# Nanobody substitutions against a RelE/ParE family toxin

The target is a bacterial RelE/ParE family toxin from a type II toxin-antitoxin system.

Target sequence: MKIVWTRLALEDLNHAYEYIATNNPDAALDTIERIENAINRLLQYPEMGRLGKVAGTRELVVIDTPFIVPYRVRGDRLEILAVIHGARKWPEGF

Starting nanobody, numbered sequentially: QVQLVESGGGMVQPGGSLRLSCAASGFIFLIYPMSWVRRAPGKGPEWVSDISQSGRQIYYADSVKGRFTISRDNAKNTLYLQMNSLKPEDTALYYCVKADDPDDPLLGSWGQGTQVTVSS

Modelled complex:
């Protein structure tokens, strides 16, 4: 199974990095690493995220960050759909 | 603006080795997965290898698996391809690619390429 990033998800990740790095570059790097580490665990447990609002999607809460990662499994691909900042009320959409 | 500059190509004999480098600038290198793609004379682009942001997820085309090693140095904003046991069919222009389209990873931002020629 291969992790594939959508353009939107990479733009989200870029914006998250830039927002944090303005005041704390080391925290920005740590945040990106936490997000990637959480996503890598989906290779072993692709259903660990909660069910998303769009059919066929799930949402991964990234521990110790304010980020949620919507994702989808399609064949041999694990698709990262977005990286959303902010604590949202469960189960609000993105 | 995105700049990708490949280097390290050259002419080698079959069985030889080369190490390609790609210097990246104009974007935050560490947040993007990166790829190597090659184009042999008279052929379309052929995907070679992918590497994740941290380098912990790595994928190879079957034609190069076991012979090529992709790596990255996020502190130096540099992507690498170590090519061992080179064959004449590896002769191509090798491109560093910032891939950001999941439907067609070949639509990303490309460097100008570095030529690798394997011949006796």
């Amino acid at each position: 199974m291969k992790i594939v990033w959508t353009r939107l998800a990479l733009e989200d990740l870029n914006h998250a990095y830039e927002y944090i790095a303005t005041n704390n570059p080391d925290a920005a790097l740590d945040t990106i690493e936490r997000i990637e580490n959480a996503i890598n665990r989906l290779l072993q447990y692709p259903e660990m995220g909660r069910l998303g609002k769009v059919a066929g999607t799930r949402e991964l809460v990234v521990i110790d960050t304010p980020f949620i990662v919507p994702y989808r499994v399609r064949g041999d691909r694990l698709e990262i759909l977005a990286v959303i900042h902010g604590a949202r009320k469960w189960p609000e959409g993105f | 603006q995105v700049q990708l500059v490949e280097s390290g190509g050259g002419m080698v004999q079959p069985g030889g080795s080369l190490r390609l480098s790609c210097a990246a600038s104009g974007f935050i290198f560490l947040i993007y997965p990166m790829s190597w793609v090659r184009r042999a004379p008279g052929k379309g682009p052929e995907w070679v290898s992918d590497i994740s942001q941290s380098g912990r997820q790595i994928y190879y085309a079957d034609s190069v698996k076991g012979r090529f090693t992709i790596s990255r140095d996020n502190a130096k904003n540099t992507l690498y391809l170590q090519m061992n046991s080179l064959k004449p069919e590896d002769t191509a222009l090798y491109y560093c690619v910032k891939a950001d389209d999941p439907d067609d990873p070949l639509l990303g931002s490309w460097g100008q390429g570095t030529q690798v020629t394997v011949s006796s």

All structures and outcomes here come from computational predictions of the binding interface, not from measurements.

## CDR1 and CDR2 along the toxin's helices

The first candidate carries P33G and ranks far lower than the starting nanobody, which serves as the parent sequence until a candidate outranks it. P33, in CDR1, rests against the toxin's L10. With glycine there, the nanobody cannot be placed reliably on the toxin. Removing the proline ring may cost both a nonpolar contact and some of the loop's stiffness.

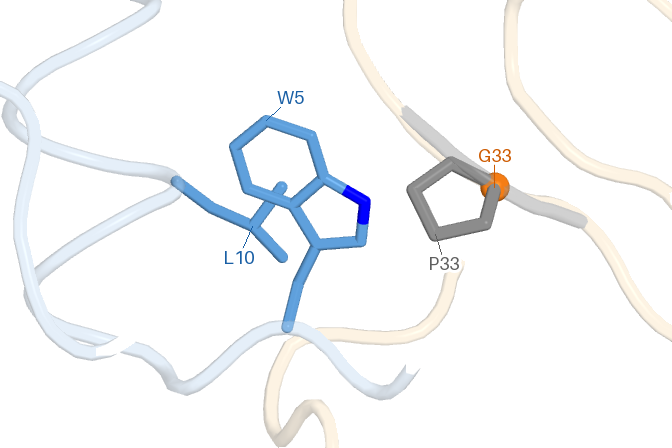
P33G is laid onto the parent's pose near toxin W5 and L10, with the old side chain in gray, the new residue in orange and the target's residues in blue. Only one of the repeated predictions is pictured each time, with dashes for its possible hydrogen bonds; the text goes by what most predictions agree on, which may be fewer bonds.

Combining I28M with S54K gives a much poorer predicted binder. In the parent sequence, I28 of CDR1 lies against toxin Y17 and E18, while S54 of CDR2 hydrogen-bonds to toxin E36 through both backbone and side chain. Lysine might seem a natural partner for that glutamate, but no dependable complex emerges, and either substitution could be responsible.

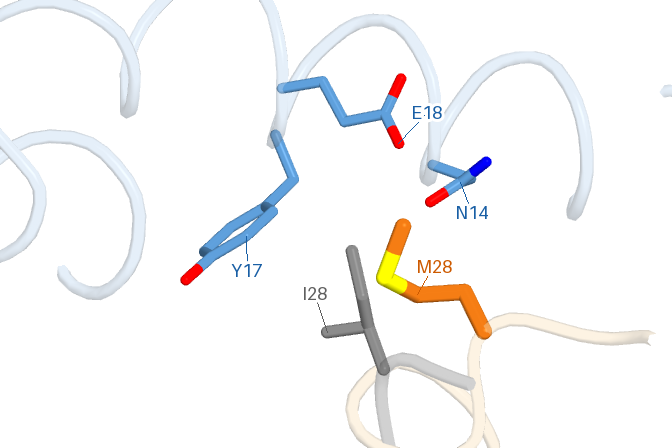
I28M is shown beside toxin N14, Y17 and E18.

Y32M with R56Y is expected to reduce affinity sharply. The nanobody's Y32 normally leans on toxin L10, and its R56 hydrogen-bonds to toxin N37. The pair takes an aromatic ring from CDR1 and a flexible, charged donor from CDR2. The candidate's placement is too uncertain to show which loss matters.

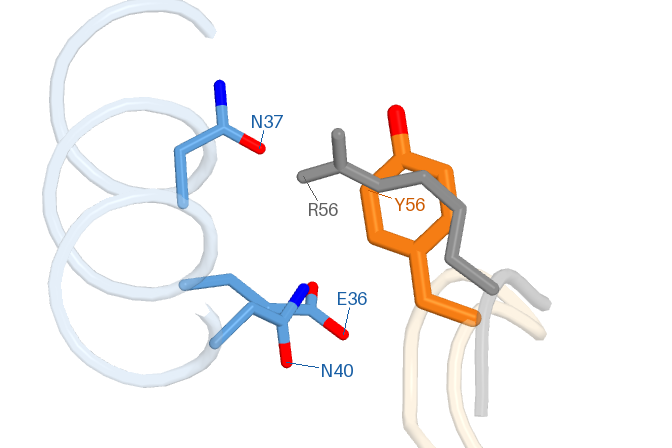
R56Y appears with toxin E36, N37 and N40.

The candidate with I31L and D101R ranks far lower. In the parent sequence, I31 of CDR1 nestles among toxin L13, N14, Y17 and I32, whereas D101 of CDR3 has no consistent partner. Leucine's different branching may fit this largely nonpolar patch poorly, or the charge reversal may disturb CDR3. Without a trustworthy pose, both remain possible.

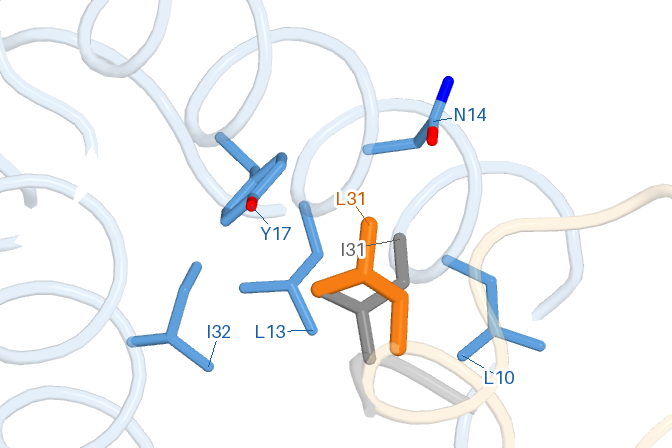
I31L is drawn among toxin L10, L13, N14, Y17 and I32.

## Around toxin K2, W5 and L10

Q53H and R56W together make a far poorer predicted binder. These CDR2 substitutions replace the glutamine lying against toxin W5 and the arginine bonded to toxin N37. Rigid rings may be harder to accommodate than those flexible chains, although the prediction settles on no clear arrangement.

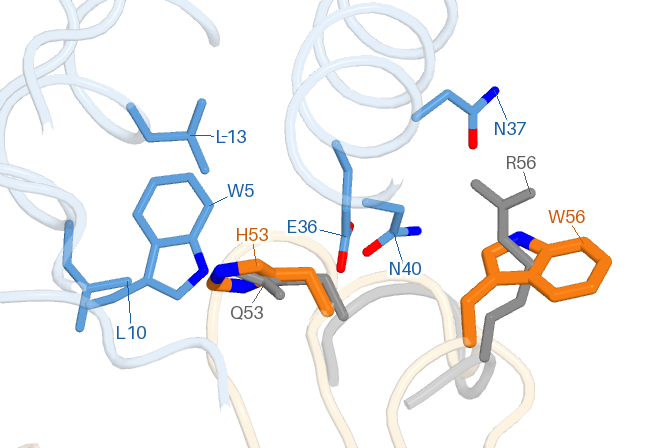
Q53H and R56W are shown with toxin W5, L10, L13, E36, N37 and N40.

On its own, Q53V is expected to reduce affinity greatly. A hydrophobic residue sounds suitable beside toxin W5, yet the nanobody loses its well-defined placement. Valine is shorter than glutamine and branches next to the backbone, so reach and shape may matter more here than hydrophobicity.

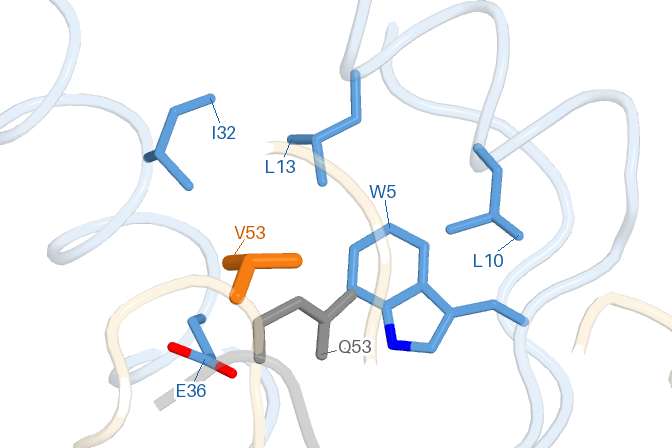
Q53V is pictured near toxin W5, L10, L13, I32 and E36.

D50N ranks far below the parent sequence. D50, in CDR2, forms a salt bridge with K2 on a toxin strand, and the asparagine version yields no reliable complex. Because asparagine keeps roughly the same shape while dropping the charge, the result suggests that this electrostatic pairing is important.

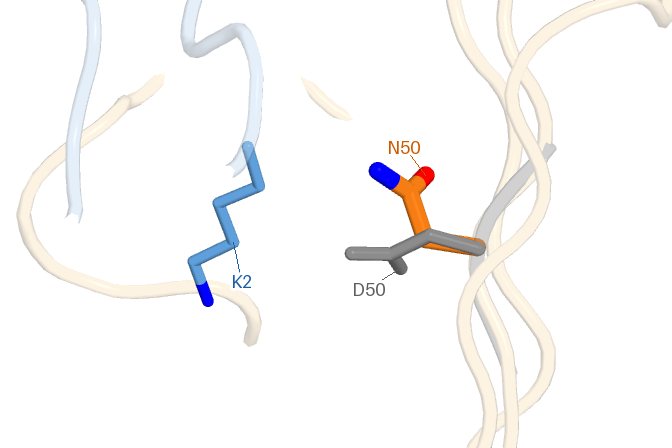
D50N is shown opposite toxin K2.

With P33Q, the nanobody is a much poorer predicted binder. A longer, polar side chain replaces the ring that meets toxin L10, and the binding mode becomes uncertain. Glycine and glutamine both fare badly here, which points to proline's compact shape or its restraint on the backbone.

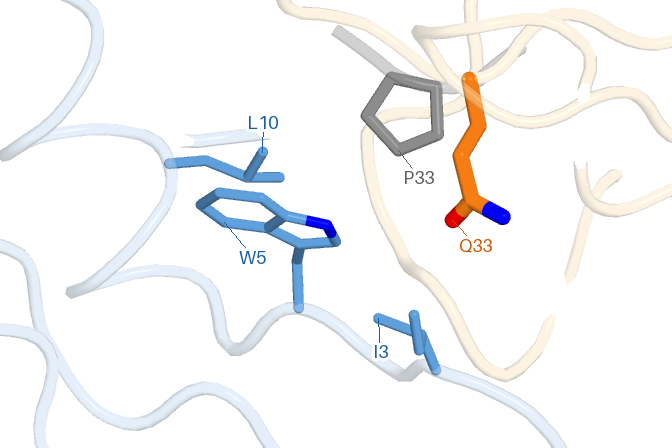
P33Q appears beside toxin I3, W5 and L10.

## CDR3 beside the toxin's N-terminal strand

D100N leaves the ranking essentially unchanged, and the parent sequence stays as it is. Aspartate and asparagine at this CDR3 position both only graze toxin R7 and L10. The same exchange is costly at nanobody position 50, so the value of a charge seems to depend on its having a close partner.

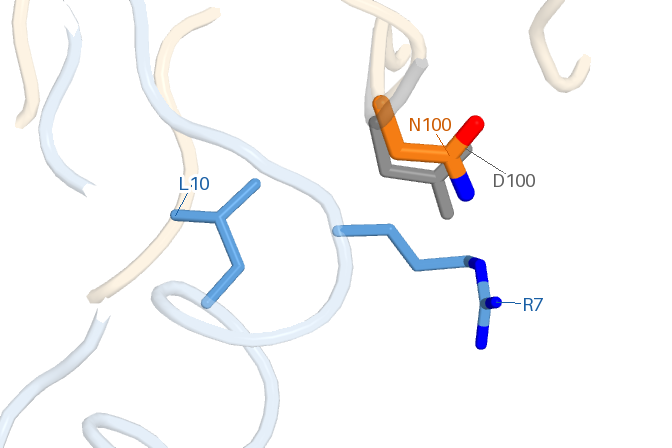
D100N is drawn with toxin R7 and L10.

P102A is expected to enhance affinity and becomes part of the parent sequence. Proline sits against toxin V4 and T6, with a backbone hydrogen bond to toxin R77. Alanine sits against toxin V4 and W5 and forms a backbone-to-backbone hydrogen bond with that tryptophan. Unlike proline, alanine has an amide hydrogen and a less constrained backbone, which plausibly lets CDR3 pair with the edge of the strand.

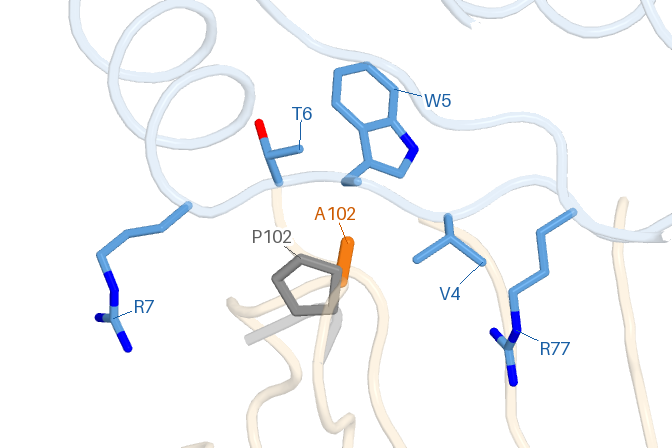
P102A is shown along toxin V4, W5, T6, R7 and R77.

## CDR2 around toxin E36, and the neighboring loops

Adding I28Q and Q57F lowers the ranking, so neither is kept. Nanobody Q28 still meets toxin Y17 but gives up E18. In CDR2, Q57 lies against toxin N40 and L43, whereas F57 lies against E36 and N40. Nanobody Y59 also loses its hydrogen bond to the backbone of toxin I3. Contacts erode in both loops, so the cost cannot be assigned to one substitution.

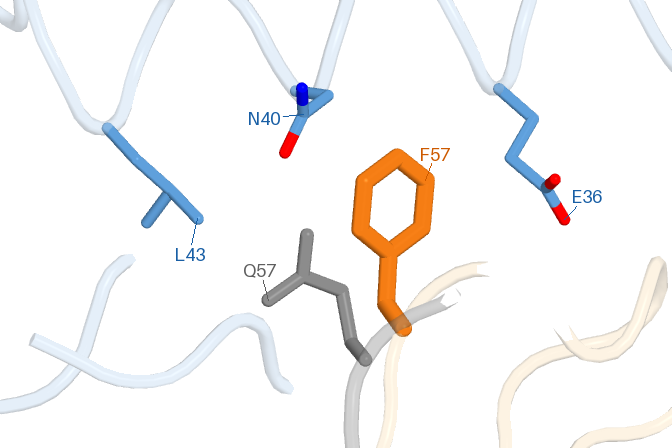
Q57F appears with toxin E36, N40 and L43.

R56K with D100V produces a better predicted binder, and both substitutions carry forward. Lysine preserves arginine's hydrogen bond to toxin N37. Where D100 only brushes the toxin, V100 makes a backbone-to-backbone hydrogen bond with its R7. Further main-chain pairing by CDR3 is an appealing explanation, though neither substitution is tested alone.

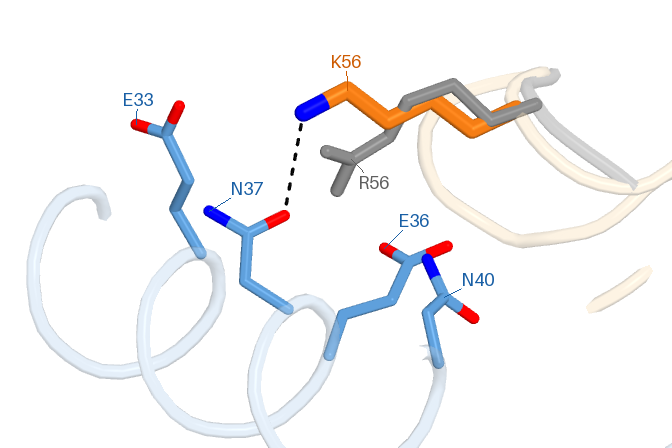
R56K is pictured beside toxin E33, E36, N37 and N40.

The candidate carrying S54F and A99Q ranks higher and becomes the parent sequence. F54 gives up serine's side-chain hydrogen bond to toxin E36, keeps the backbone one, and spreads its ring over toxin L29, I32, E33 and E36. Even glutamates offer a ring some nonpolar surface, through their methylene groups. Nearby, nanobody L30 now reaches toxin I32, P33 reaches toxin W5, and K56 gains a backbone hydrogen bond to toxin E36. In CDR3, Q99 skims toxin L10 just as alanine does. The contacts therefore point toward F54, without isolating its effect.

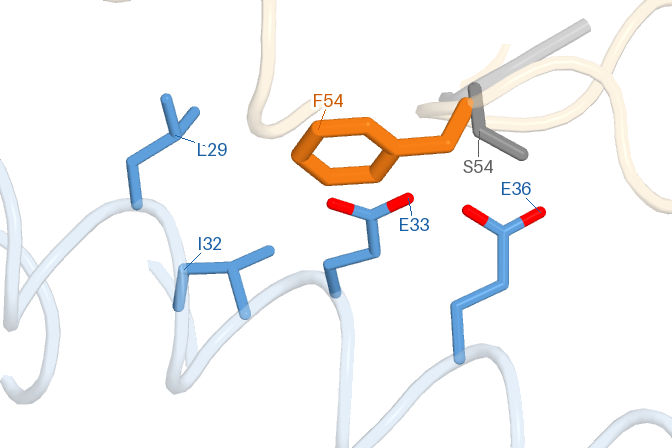
S54F is shown against toxin L29, I32, E33 and E36.

I28T plus F54N is expected to reduce affinity and is not retained. T28 keeps toxin Y17 but loses E18. N54 hydrogen-bonds to toxin E36 yet no longer covers L29, I32 or E33. Nanobody L30 and K56 lose their contacts with toxin I32 and E36, respectively, while Q57 settles against toxin N40 and L43. The new contacts apparently do not repay the lost nonpolar coverage.

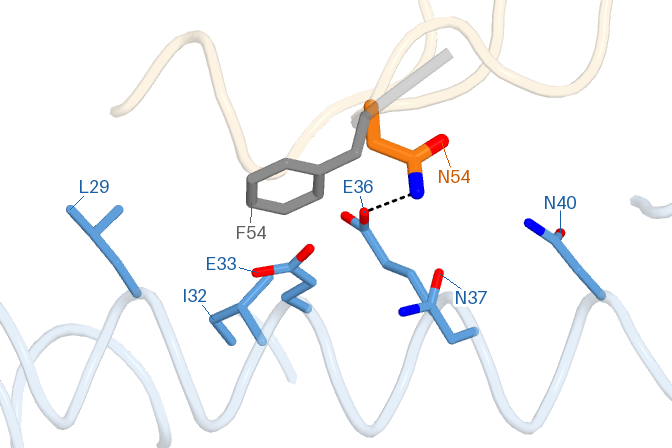
F54N is drawn with toxin L29, I32, E33, E36, N37 and N40.

## Across the strand and the adjoining helices

Together, P33A and Y59A rank far lower than the parent sequence. There, P33 touches toxin W5 and L10, while Y59 of CDR2 lies along toxin K2 and hydrogen-bonds to the backbone of toxin I3. The double alanine candidate has no convincing pose. This fits the earlier sensitivity of P33, but losing tyrosine's ring and hydroxyl could contribute too.

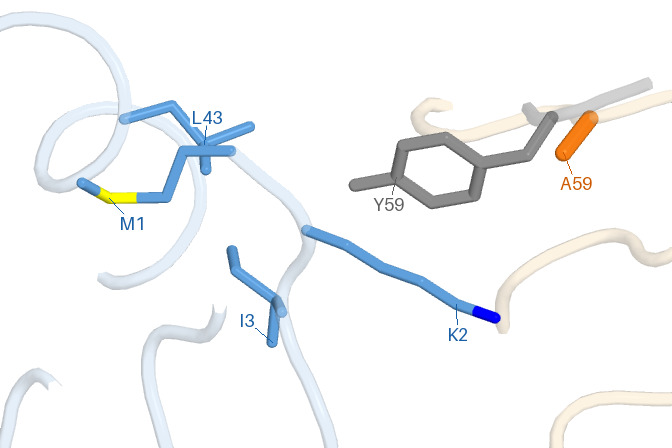
Y59A appears near toxin M1, K2, I3 and L43.

S52R makes a much poorer predicted binder. S52, in CDR2, hydrogen-bonds to toxin E36. Arginine forms a salt bridge with that glutamate, hydrogen-bonds to toxin N40 and touches toxin I3. Nanobody Q53 also gains a hydrogen bond to toxin W5, and Q57 bonds to the toxin backbone at M1 and I3. However, F54 and K56 lose their backbone hydrogen bonds to toxin E36, and P33 parts from toxin W5. The long side chain may push the loop out of its close fit, a reminder that attractive new contacts can displace more useful ones.

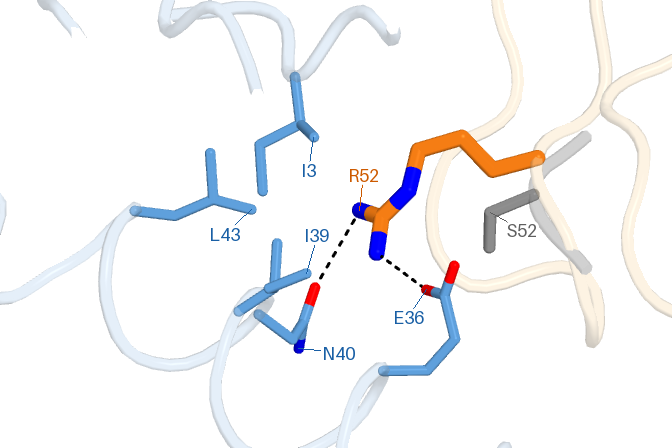
S52R is shown among toxin I3, E36, I39, N40 and L43.

A large drop in affinity is expected from Y32W with S52A. Tryptophan keeps tyrosine's contact with toxin L10, but alanine has no hydroxyl to offer toxin E36. The backbone bond from nanobody K56 to that glutamate also disappears, as do the contacts of L30 with toxin I32 and P33 with toxin W5. Read alongside S52R, this suggests that position 52 needs to be both small and polar, although W32 may share the blame.

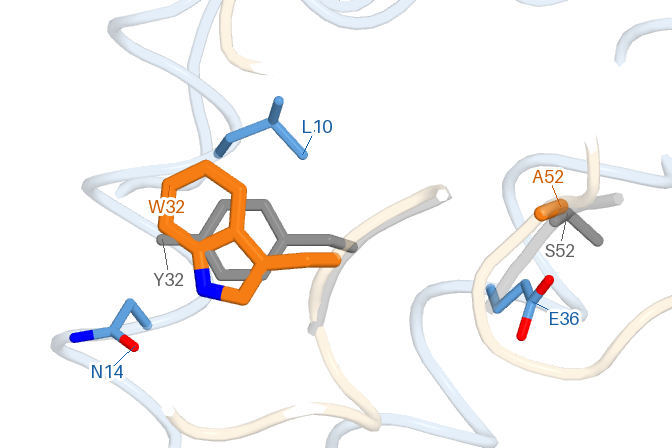
Y32W and S52A are pictured with toxin L10, N14 and E36.

D101E ranks about level with the parent sequence and is not adopted. Aspartate makes only glancing contact with toxin W5 and R7, and the longer glutamate adds a light touch on T6. Nanobody A102 loses the backbone hydrogen bond to toxin R77 that it has in the current parent, at no evident cost. This peripheral CDR3 position seems to accept either acid.

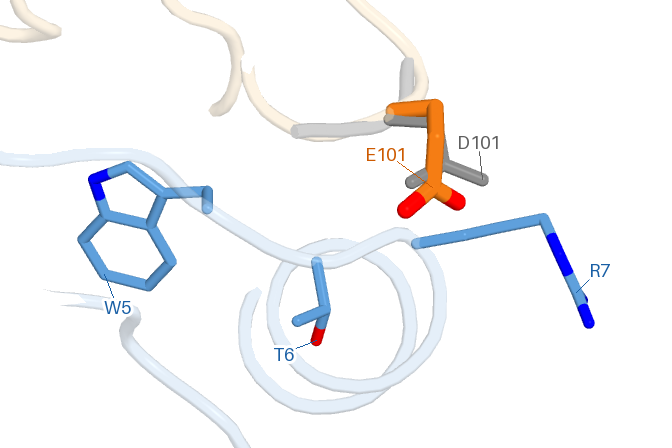
D101E is drawn beside toxin W5, T6 and R7.

Pairing F54K with Y59I yields a far poorer predicted binder. K54 keeps its contact and backbone hydrogen bond with toxin E36 but leaves L29, I32 and E33. I59 still meets toxin K2 but lacks tyrosine's hydrogen bond to the backbone of toxin I3, and nanobody Q57 loses its hydrogen bond to toxin N40. The losses on the helix, on the strand or on both could explain the drop.

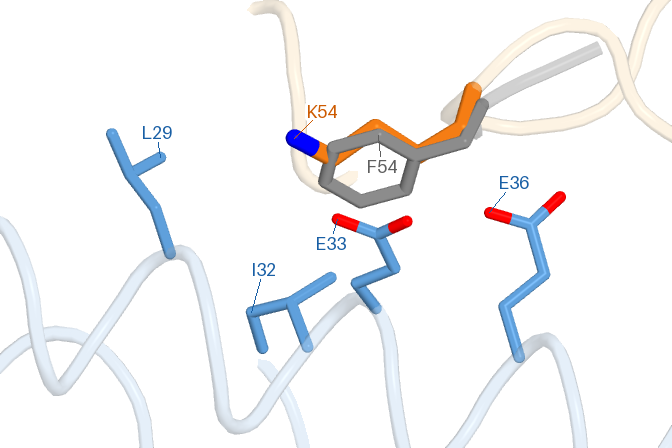
F54K is shown with toxin L29, I32, E33 and E36.

## The interface as a whole

The highest-ranked design carries S54F, R56K, A99Q, D100V and P102A. It is a far better predicted binder than the starting nanobody, and its interface is modelled with confidence.

Its sequence: QVQLVESGGGMVQPGGSLRLSCAASGFIFLIYPMSWVRRAPGKGPEWVSDISQFGKQIYYADSVKGRFTISRDNAKNTLYLQMNSLKPEDTALYYCVKQVDADDPLLGSWGQGTQVTVSS

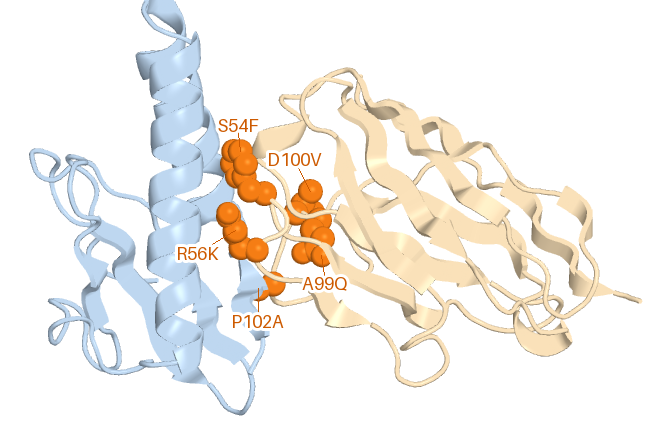
The whole complex shows the toxin in pale blue and the nanobody in pale orange, with side chains that differ from the start as orange spheres.

In CDR1, the predictions favor nonpolar side chains against the toxin's helices: I28, L30 and I31 around toxin Y17, and Y32 and P33 over toxin L10. Proline at 33 has the most direct support, since I28, I31 and Y32 change only in pairs and L30 is never varied.

In CDR2, they favor a negative charge at 50 for toxin K2, a small hydrogen-bond donor at 52 for toxin E36, and glutamine at 53 beside toxin W5. Paired substitutions also suggest an aromatic ring at 54, lysine or arginine at 56, glutamine at 57 and tyrosine at 59. In CDR3, the preference appears to be for a backbone that can pair with toxin W5 and R7, as it does with A102 and V100.

The predictions argue against replacing the nanobody's P33, neutralizing D50, or placing arginine at 52, valine at 53 or proline at 102. They also give no support to adding positive charge simply because toxin E36 is near: every candidate that does so at 52 or 54 ranks far lower.